Biochemist: The target is a CBS domain containing membrane protein from Methanohalophilus, possibly just one domain of it: MPLDAPDKSKNPDYRDRFQISKQCATKKIIEVMTVEVVGIDESSSIEDTLELIGKYRFHNFPVVDKDYRLKGVIDQNIVLELLFHDRLPSSSHTHLTAVRSLGEDAKSIMIPHPLKVSRDTSLCEGVDMMLKHNINHVWVVDNDDKLIGVITKHDVINEAYRTRSKK

The starting nanobody is: QVQLAETGGGLVQPGGARTLSCAASESILSFSVMGWYRQAPGKPRELVAEIETDDSTLYGDSLKGRFTISRDNAANTVNLQMNNLAPEDTALYYCNAIRWEGISAKRYWGQGTQVTVSS

Structural biologist: Every structure and binding outcome here is computed, and none has been measured.

Biochemist: Numbering each chain sequentially, what does Ser104→Arg in the binder's CDR3 do?

Structural biologist: It is predicted to improve binding greatly, and this candidate becomes the incumbent. Serine donates a hydrogen bond to the backbone of target Val37, whereas arginine only brushes Val37, Val38 and Tyr56. Elsewhere, binder Leu58 gains contact with target Ile30, and binder Asp54 approaches the like-charged target Asp144. These changes don't readily explain so large a gain.

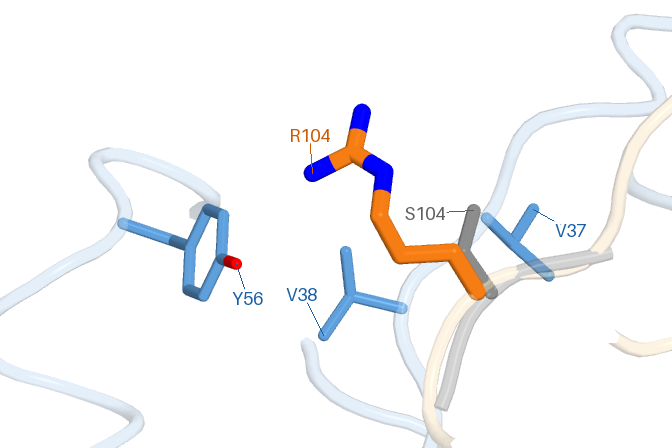
Ser104→Arg beside target Val37, Val38 and Tyr56, with the old side chain gray, the new one orange and target residues blue. In every panel, a dashed line is a polar contact in that particular model; only those that persist from model to model count as bonds in the text.

Biochemist: What about Arg104→Met?

Structural biologist: That is predicted to impair binding severely. Arginine's light contacts give way to a complex that cannot be modelled reliably. Methionine is also long and flexible, so perhaps the polar, charged tip matters.

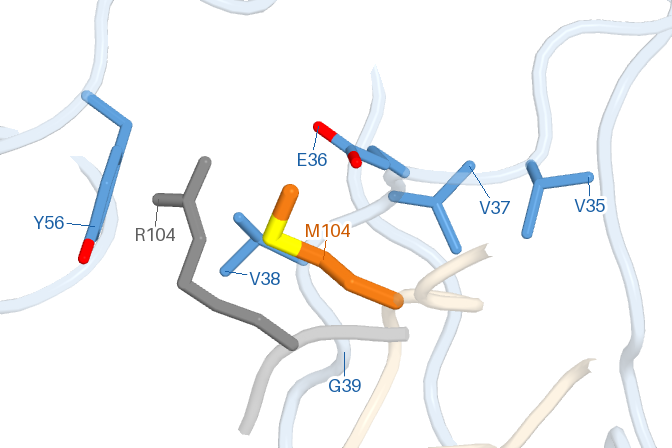
Arg104→Met, laid onto the incumbent's pose, near target Val35, Glu36, Val37, Val38, Gly39 and Tyr56.

Biochemist: And the neighboring substitution, Ala105→Val?

Structural biologist: The prediction is a large impairment of binding. Valine keeps alanine's main-chain hydrogen bond with target Val37 and packs against Val35, Val37 and Ile148. However, binder Leu58 loses target Ile30, and binder Trp100 loses target Val37. Branching so near the backbone may nudge the loop out of place.

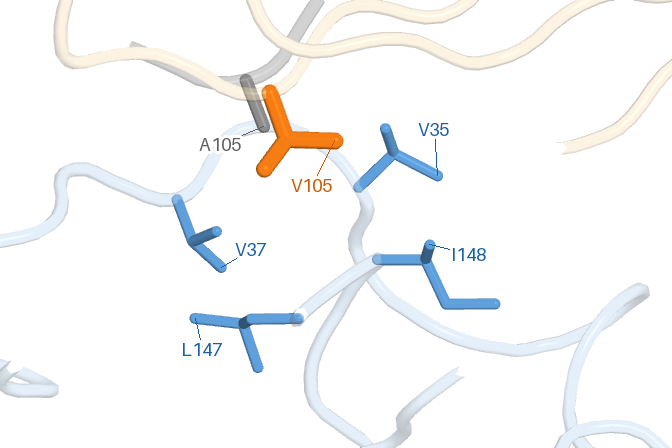
Ala105→Val among target Val35, Val37, Leu147 and Ile148.

Biochemist: How does Arg104→Ile fare?

Structural biologist: It is expected to impair binding badly. Where arginine skims the target's Val37, Val38 and Tyr56, isoleucine yields no dependable docking. Nearby valines evidently aren't enough to make this a site for a hydrophobic residue.

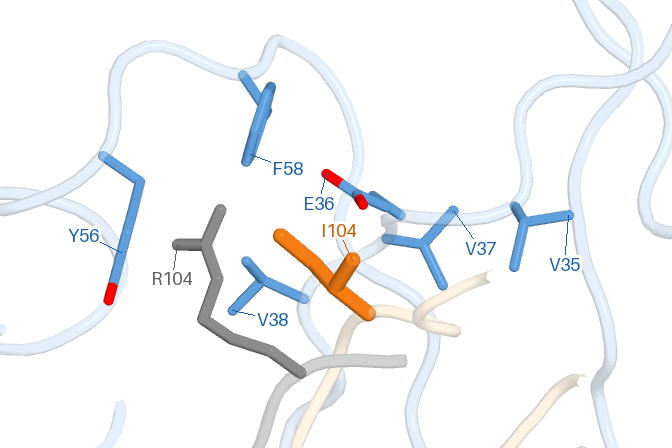
Arg104→Ile, superimposed on the incumbent's pose, with target Val35, Glu36, Val37, Val38, Tyr56 and Phe58.

Biochemist: What happens with Trp100→Arg, also in CDR3?

Structural biologist: Predicted binding is greatly impaired. Tryptophan lies against target Val37, Gly39, Tyr68 and Leu147, and hydrogen-bonds to the Leu147 backbone. With arginine, the binder's placement becomes uncertain. Arginine can donate hydrogen bonds too, but this largely nonpolar patch probably needs the broad ring.

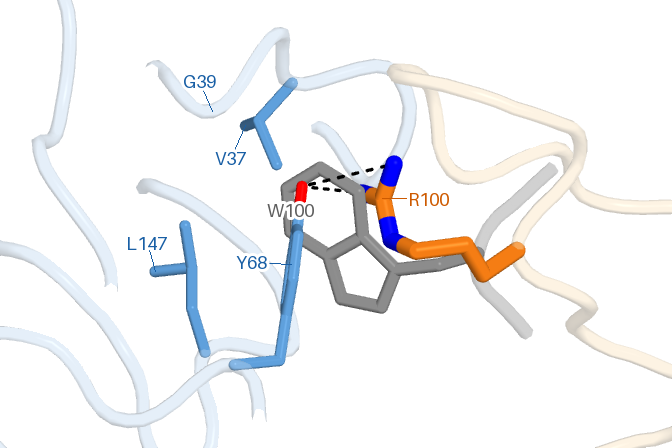
Trp100→Arg with target Val37, Gly39, Tyr68 and Leu147.

Biochemist: And Arg104→Val?

Structural biologist: This too is predicted to impair binding heavily, with no trustworthy complex to inspect. Methionine, isoleucine and valine differ in shape, but all lack the polar group that serine and arginine offer. Polarity may therefore count for more than arginine's slight contacts suggest.

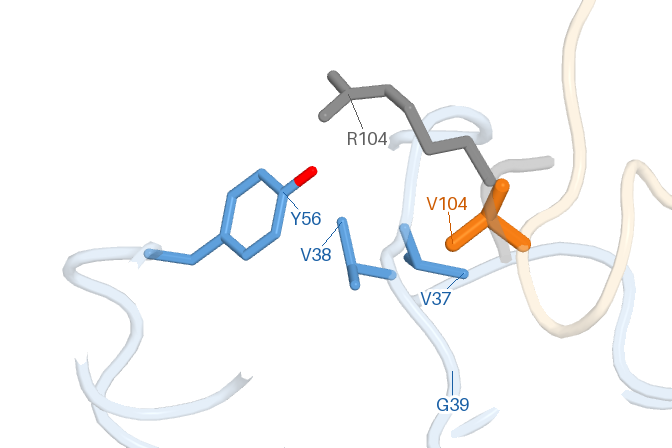
Arg104→Val, placed on the incumbent's pose, beside target Val37, Val38, Gly39 and Tyr56.

Biochemist: What does Ala105→His do?

Structural biologist: It is predicted to impair binding. Histidine preserves the main-chain bond to target Val37, rests on Ile148 and adds hydrogen bonds to the backbones of Val35 and Ile148. Meanwhile, binder Leu47 loses its packing on target Lys28 and its backbone bond to Glu31, and binder Glu50 loses target Ile30. Accommodating the rigid ring may pull those regions away.

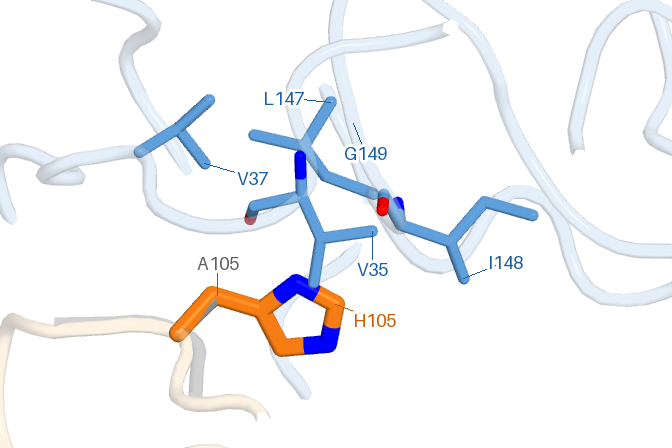
Ala105→His with target Val35, Val37, Leu147, Ile148 and Gly149.

Biochemist: In CDR2, how about Glu52→Asp?

Structural biologist: That substitution is predicted to impair binding sharply. Both acids pack against target Arg119 and form a salt bridge with it. The shorter aspartate loses contact with target Asp142, though it also escapes that nearby negative charge. Glutamate's reach may matter, but the contacts hardly explain the size of the drop.

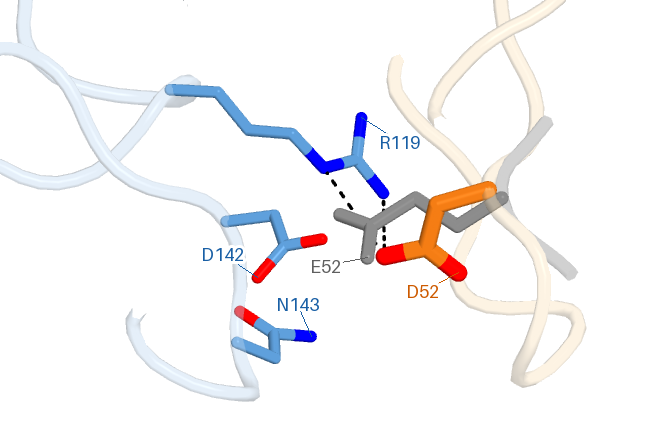
Glu52→Asp near target Arg119, Asp142 and Asn143.

Biochemist: Back in CDR3, what about Ile98→Trp?

Structural biologist: The models predict that it impairs binding severely. Isoleucine sits against target Val35, while the tryptophan candidate has no convincing bound arrangement. Both are hydrophobic, so the likely difficulty is the bulk of the ring.

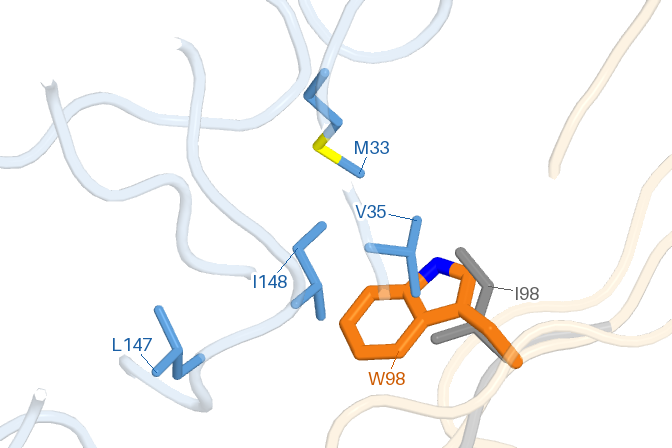
Ile98→Trp, overlaid on the incumbent's pose, with target Met33, Val35, Leu147 and Ile148.

Biochemist: What comes of Ser32→Gln in CDR1?

Structural biologist: Binding is predicted to be much impaired. Serine scarcely reaches target Lys146. Glutamine packs against it, but binder Leu58 loses target Ile30. That suggests a shift across the interface, although its cause is unclear.

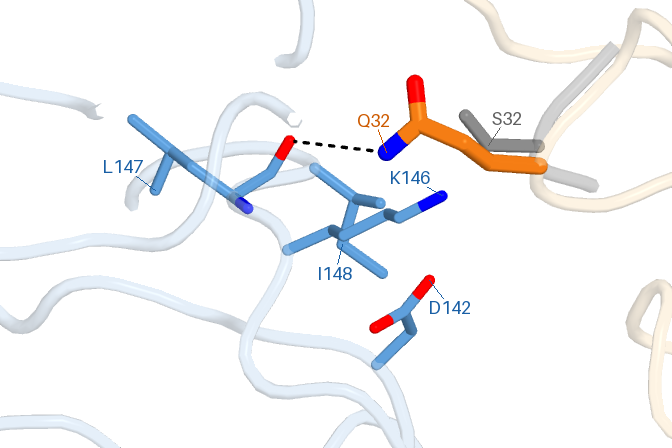
Ser32→Gln beside target Asp142, Lys146, Leu147 and Ile148.

Biochemist: And Ala105→Leu?

Structural biologist: Leucine is predicted to improve binding, so it joins Arg104 in the new incumbent. It retains alanine's main-chain bond with target Val37 and packs against Val35, Val37 and Ile148, while binder Val33 gains contact with Ile148 as well. Valine touches the same three residues, so hydrophobicity alone isn't the answer. Leucine branches farther from the backbone and is more flexible than histidine, which may let it fill the space without displacing other contacts.

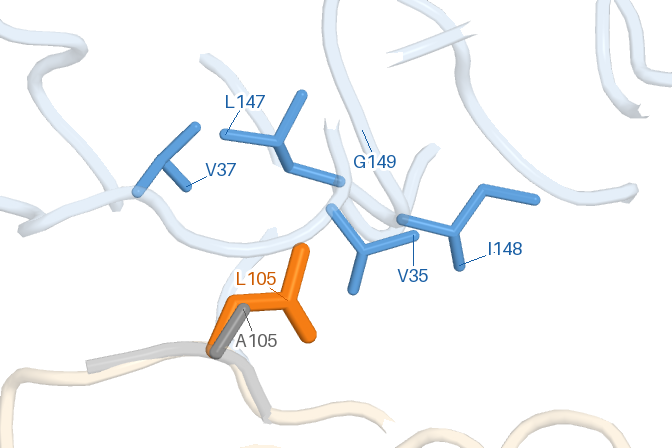
Ala105→Leu among target Val35, Val37, Leu147, Ile148 and Gly149.

Biochemist: On that incumbent, what does Ile98→Thr do?

Structural biologist: It is expected to impair binding. The smaller, more polar threonine only grazes target Val35, which isoleucine packs against. Binder Arg107 gains a backbone hydrogen bond to target Glu36, but binder Val33 loses target Ile148, and binder Tyr37 loses both its bond to the target's Ile30 backbone and its contact with Glu31. Together with tryptophan, this suggests the site suits a medium-sized hydrophobic residue.

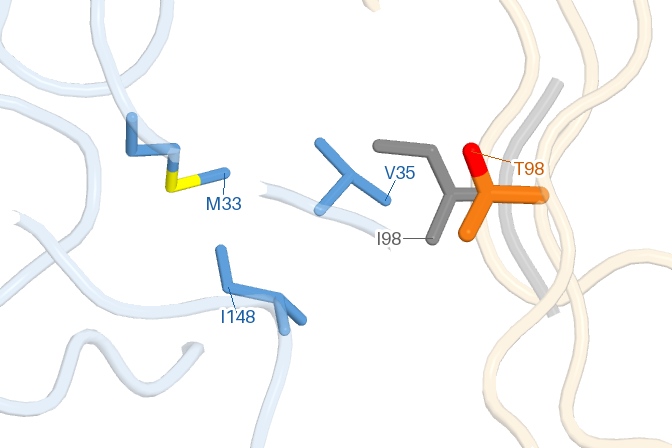
Ile98→Thr with target Met33, Val35 and Ile148.

Biochemist: How does Ser32→His compare?

Structural biologist: Predicted binding is about unchanged, and the incumbent stays. Serine now lightly touches target Lys146 and Ile148, whereas histidine packs on Lys146. Glutamine makes that contact too, so touching the lysine seems to bring no benefit by itself.

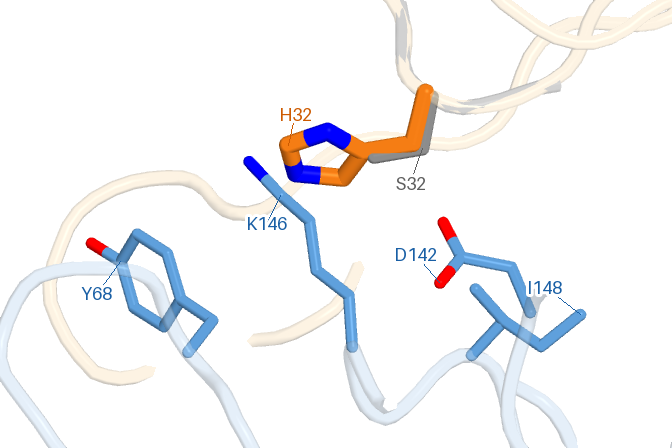
Ser32→His near target Tyr68, Asp142, Lys146 and Ile148.

Biochemist: What about Tyr59→Gly in CDR2?

Structural biologist: It makes little difference to predicted binding and isn't kept. Either residue makes only marginal contact with target Lys28, and binder Asp54 picks up a hydrogen bond to target Asn143. The tyrosine ring apparently contributes little to the interface.

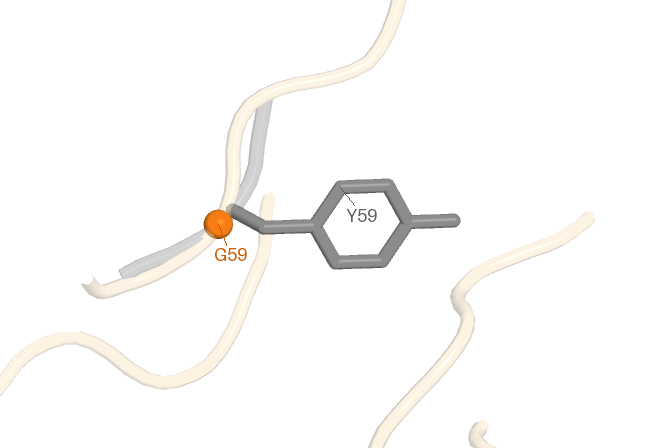
Tyr59→Gly, with no target residue close enough to be drawn.

Biochemist: And Ser32→Asp?

Structural biologist: A large impairment of binding is predicted. Serine's glancing contacts with target Lys146 and Ile148 are replaced by an unreliable complex. One might expect aspartate to pair with the lysine, but target Asp142 is also nearby and could repel it. That wouldn't account for glutamine, so this position remains partly unexplained.

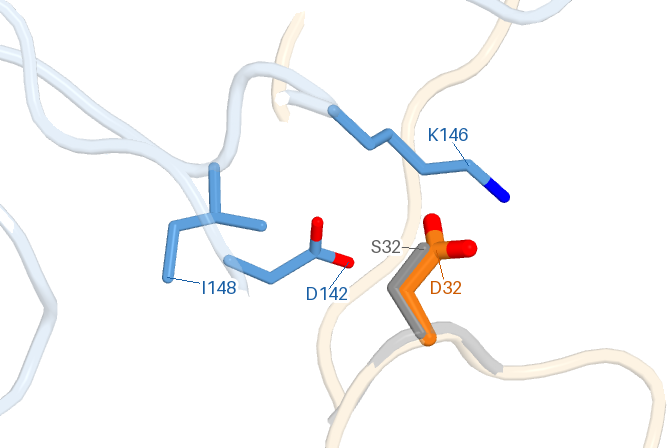
Ser32→Asp, set onto the incumbent's pose, with target Asp142, Lys146 and Ile148.

Biochemist: What does Ile103→Leu do in CDR3?

Structural biologist: It is predicted to leave binding much the same, so isoleucine stays. The side chain trades packing on target Val38 for Gly39 and Asp41, while the main-chain hydrogen bond with Gly39 persists. That bond may matter more than which isomer occupies the position.

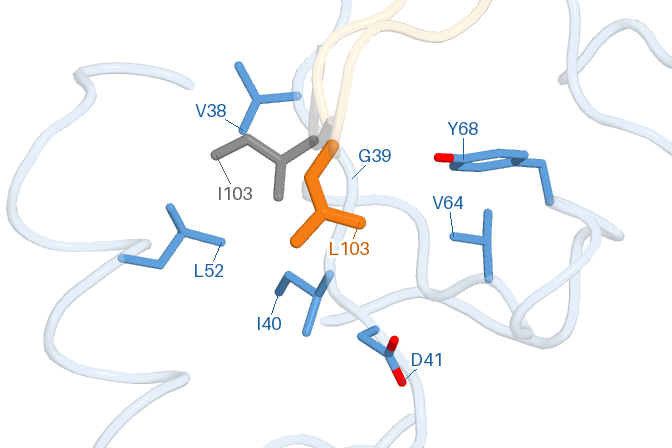
Ile103→Leu with target Val38, Gly39, Ile40, Asp41, Leu52, Val64 and Tyr68.

Biochemist: Which design comes out best overall?

Structural biologist: The one carrying Ser104→Arg and Ala105→Leu. Its interface is modelled with confidence, and it is predicted to bind far better than the starting nanobody. Its sequence is: QVQLAETGGGLVQPGGARTLSCAASESILSFSVMGWYRQAPGKPRELVAEIETDDSTLYGDSLKGRFTISRDNAANTVNLQMNNLAPEDTALYYCNAIRWEGIRLKRYWGQGTQVTVSS

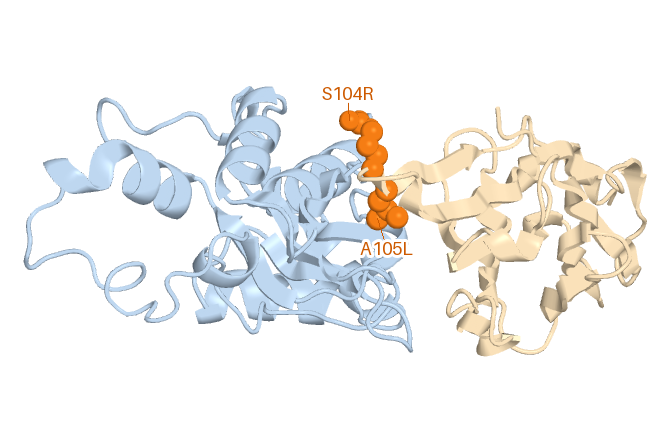
The whole final complex, with the target pale blue, the binder pale orange and side chains that differ from the start as orange spheres.

Biochemist: So what does this target want from a binder?

Structural biologist: The predictions favor a CDR3 that runs along the target's Val37–Gly39 strand, with main-chain hydrogen bonds from binder positions 103 and 105. Around those bonds, they favor well-fitted nonpolar side chains: Trp100 against target Tyr68 and Leu147, Ile98 on target Val35, and Leu105 among target Val35, Val37 and Ile148. Position 103 accepts isoleucine or leucine. Position 104 does best with arginine, which in the final model lies against target Val38 and Tyr56.

Beyond CDR3, binder Glu50 and Glu52 form salt bridges with target Arg119, and binder Asp61 with target Lys28. Binder Tyr37, Leu47 and Leu58 cover the target's Ile30–Glu31 region. Of these, only position 52 is varied, and it prefers glutamate to aspartate.

The predictions argue against hydrophobic residues at binder position 104, arginine at 100, valine or histidine at 105, tryptophan or threonine at 98, and glutamine or aspartate at 32. They also caution against judging a substitution by its own new contacts, since several candidates gain locally while losing contacts around target Ile30.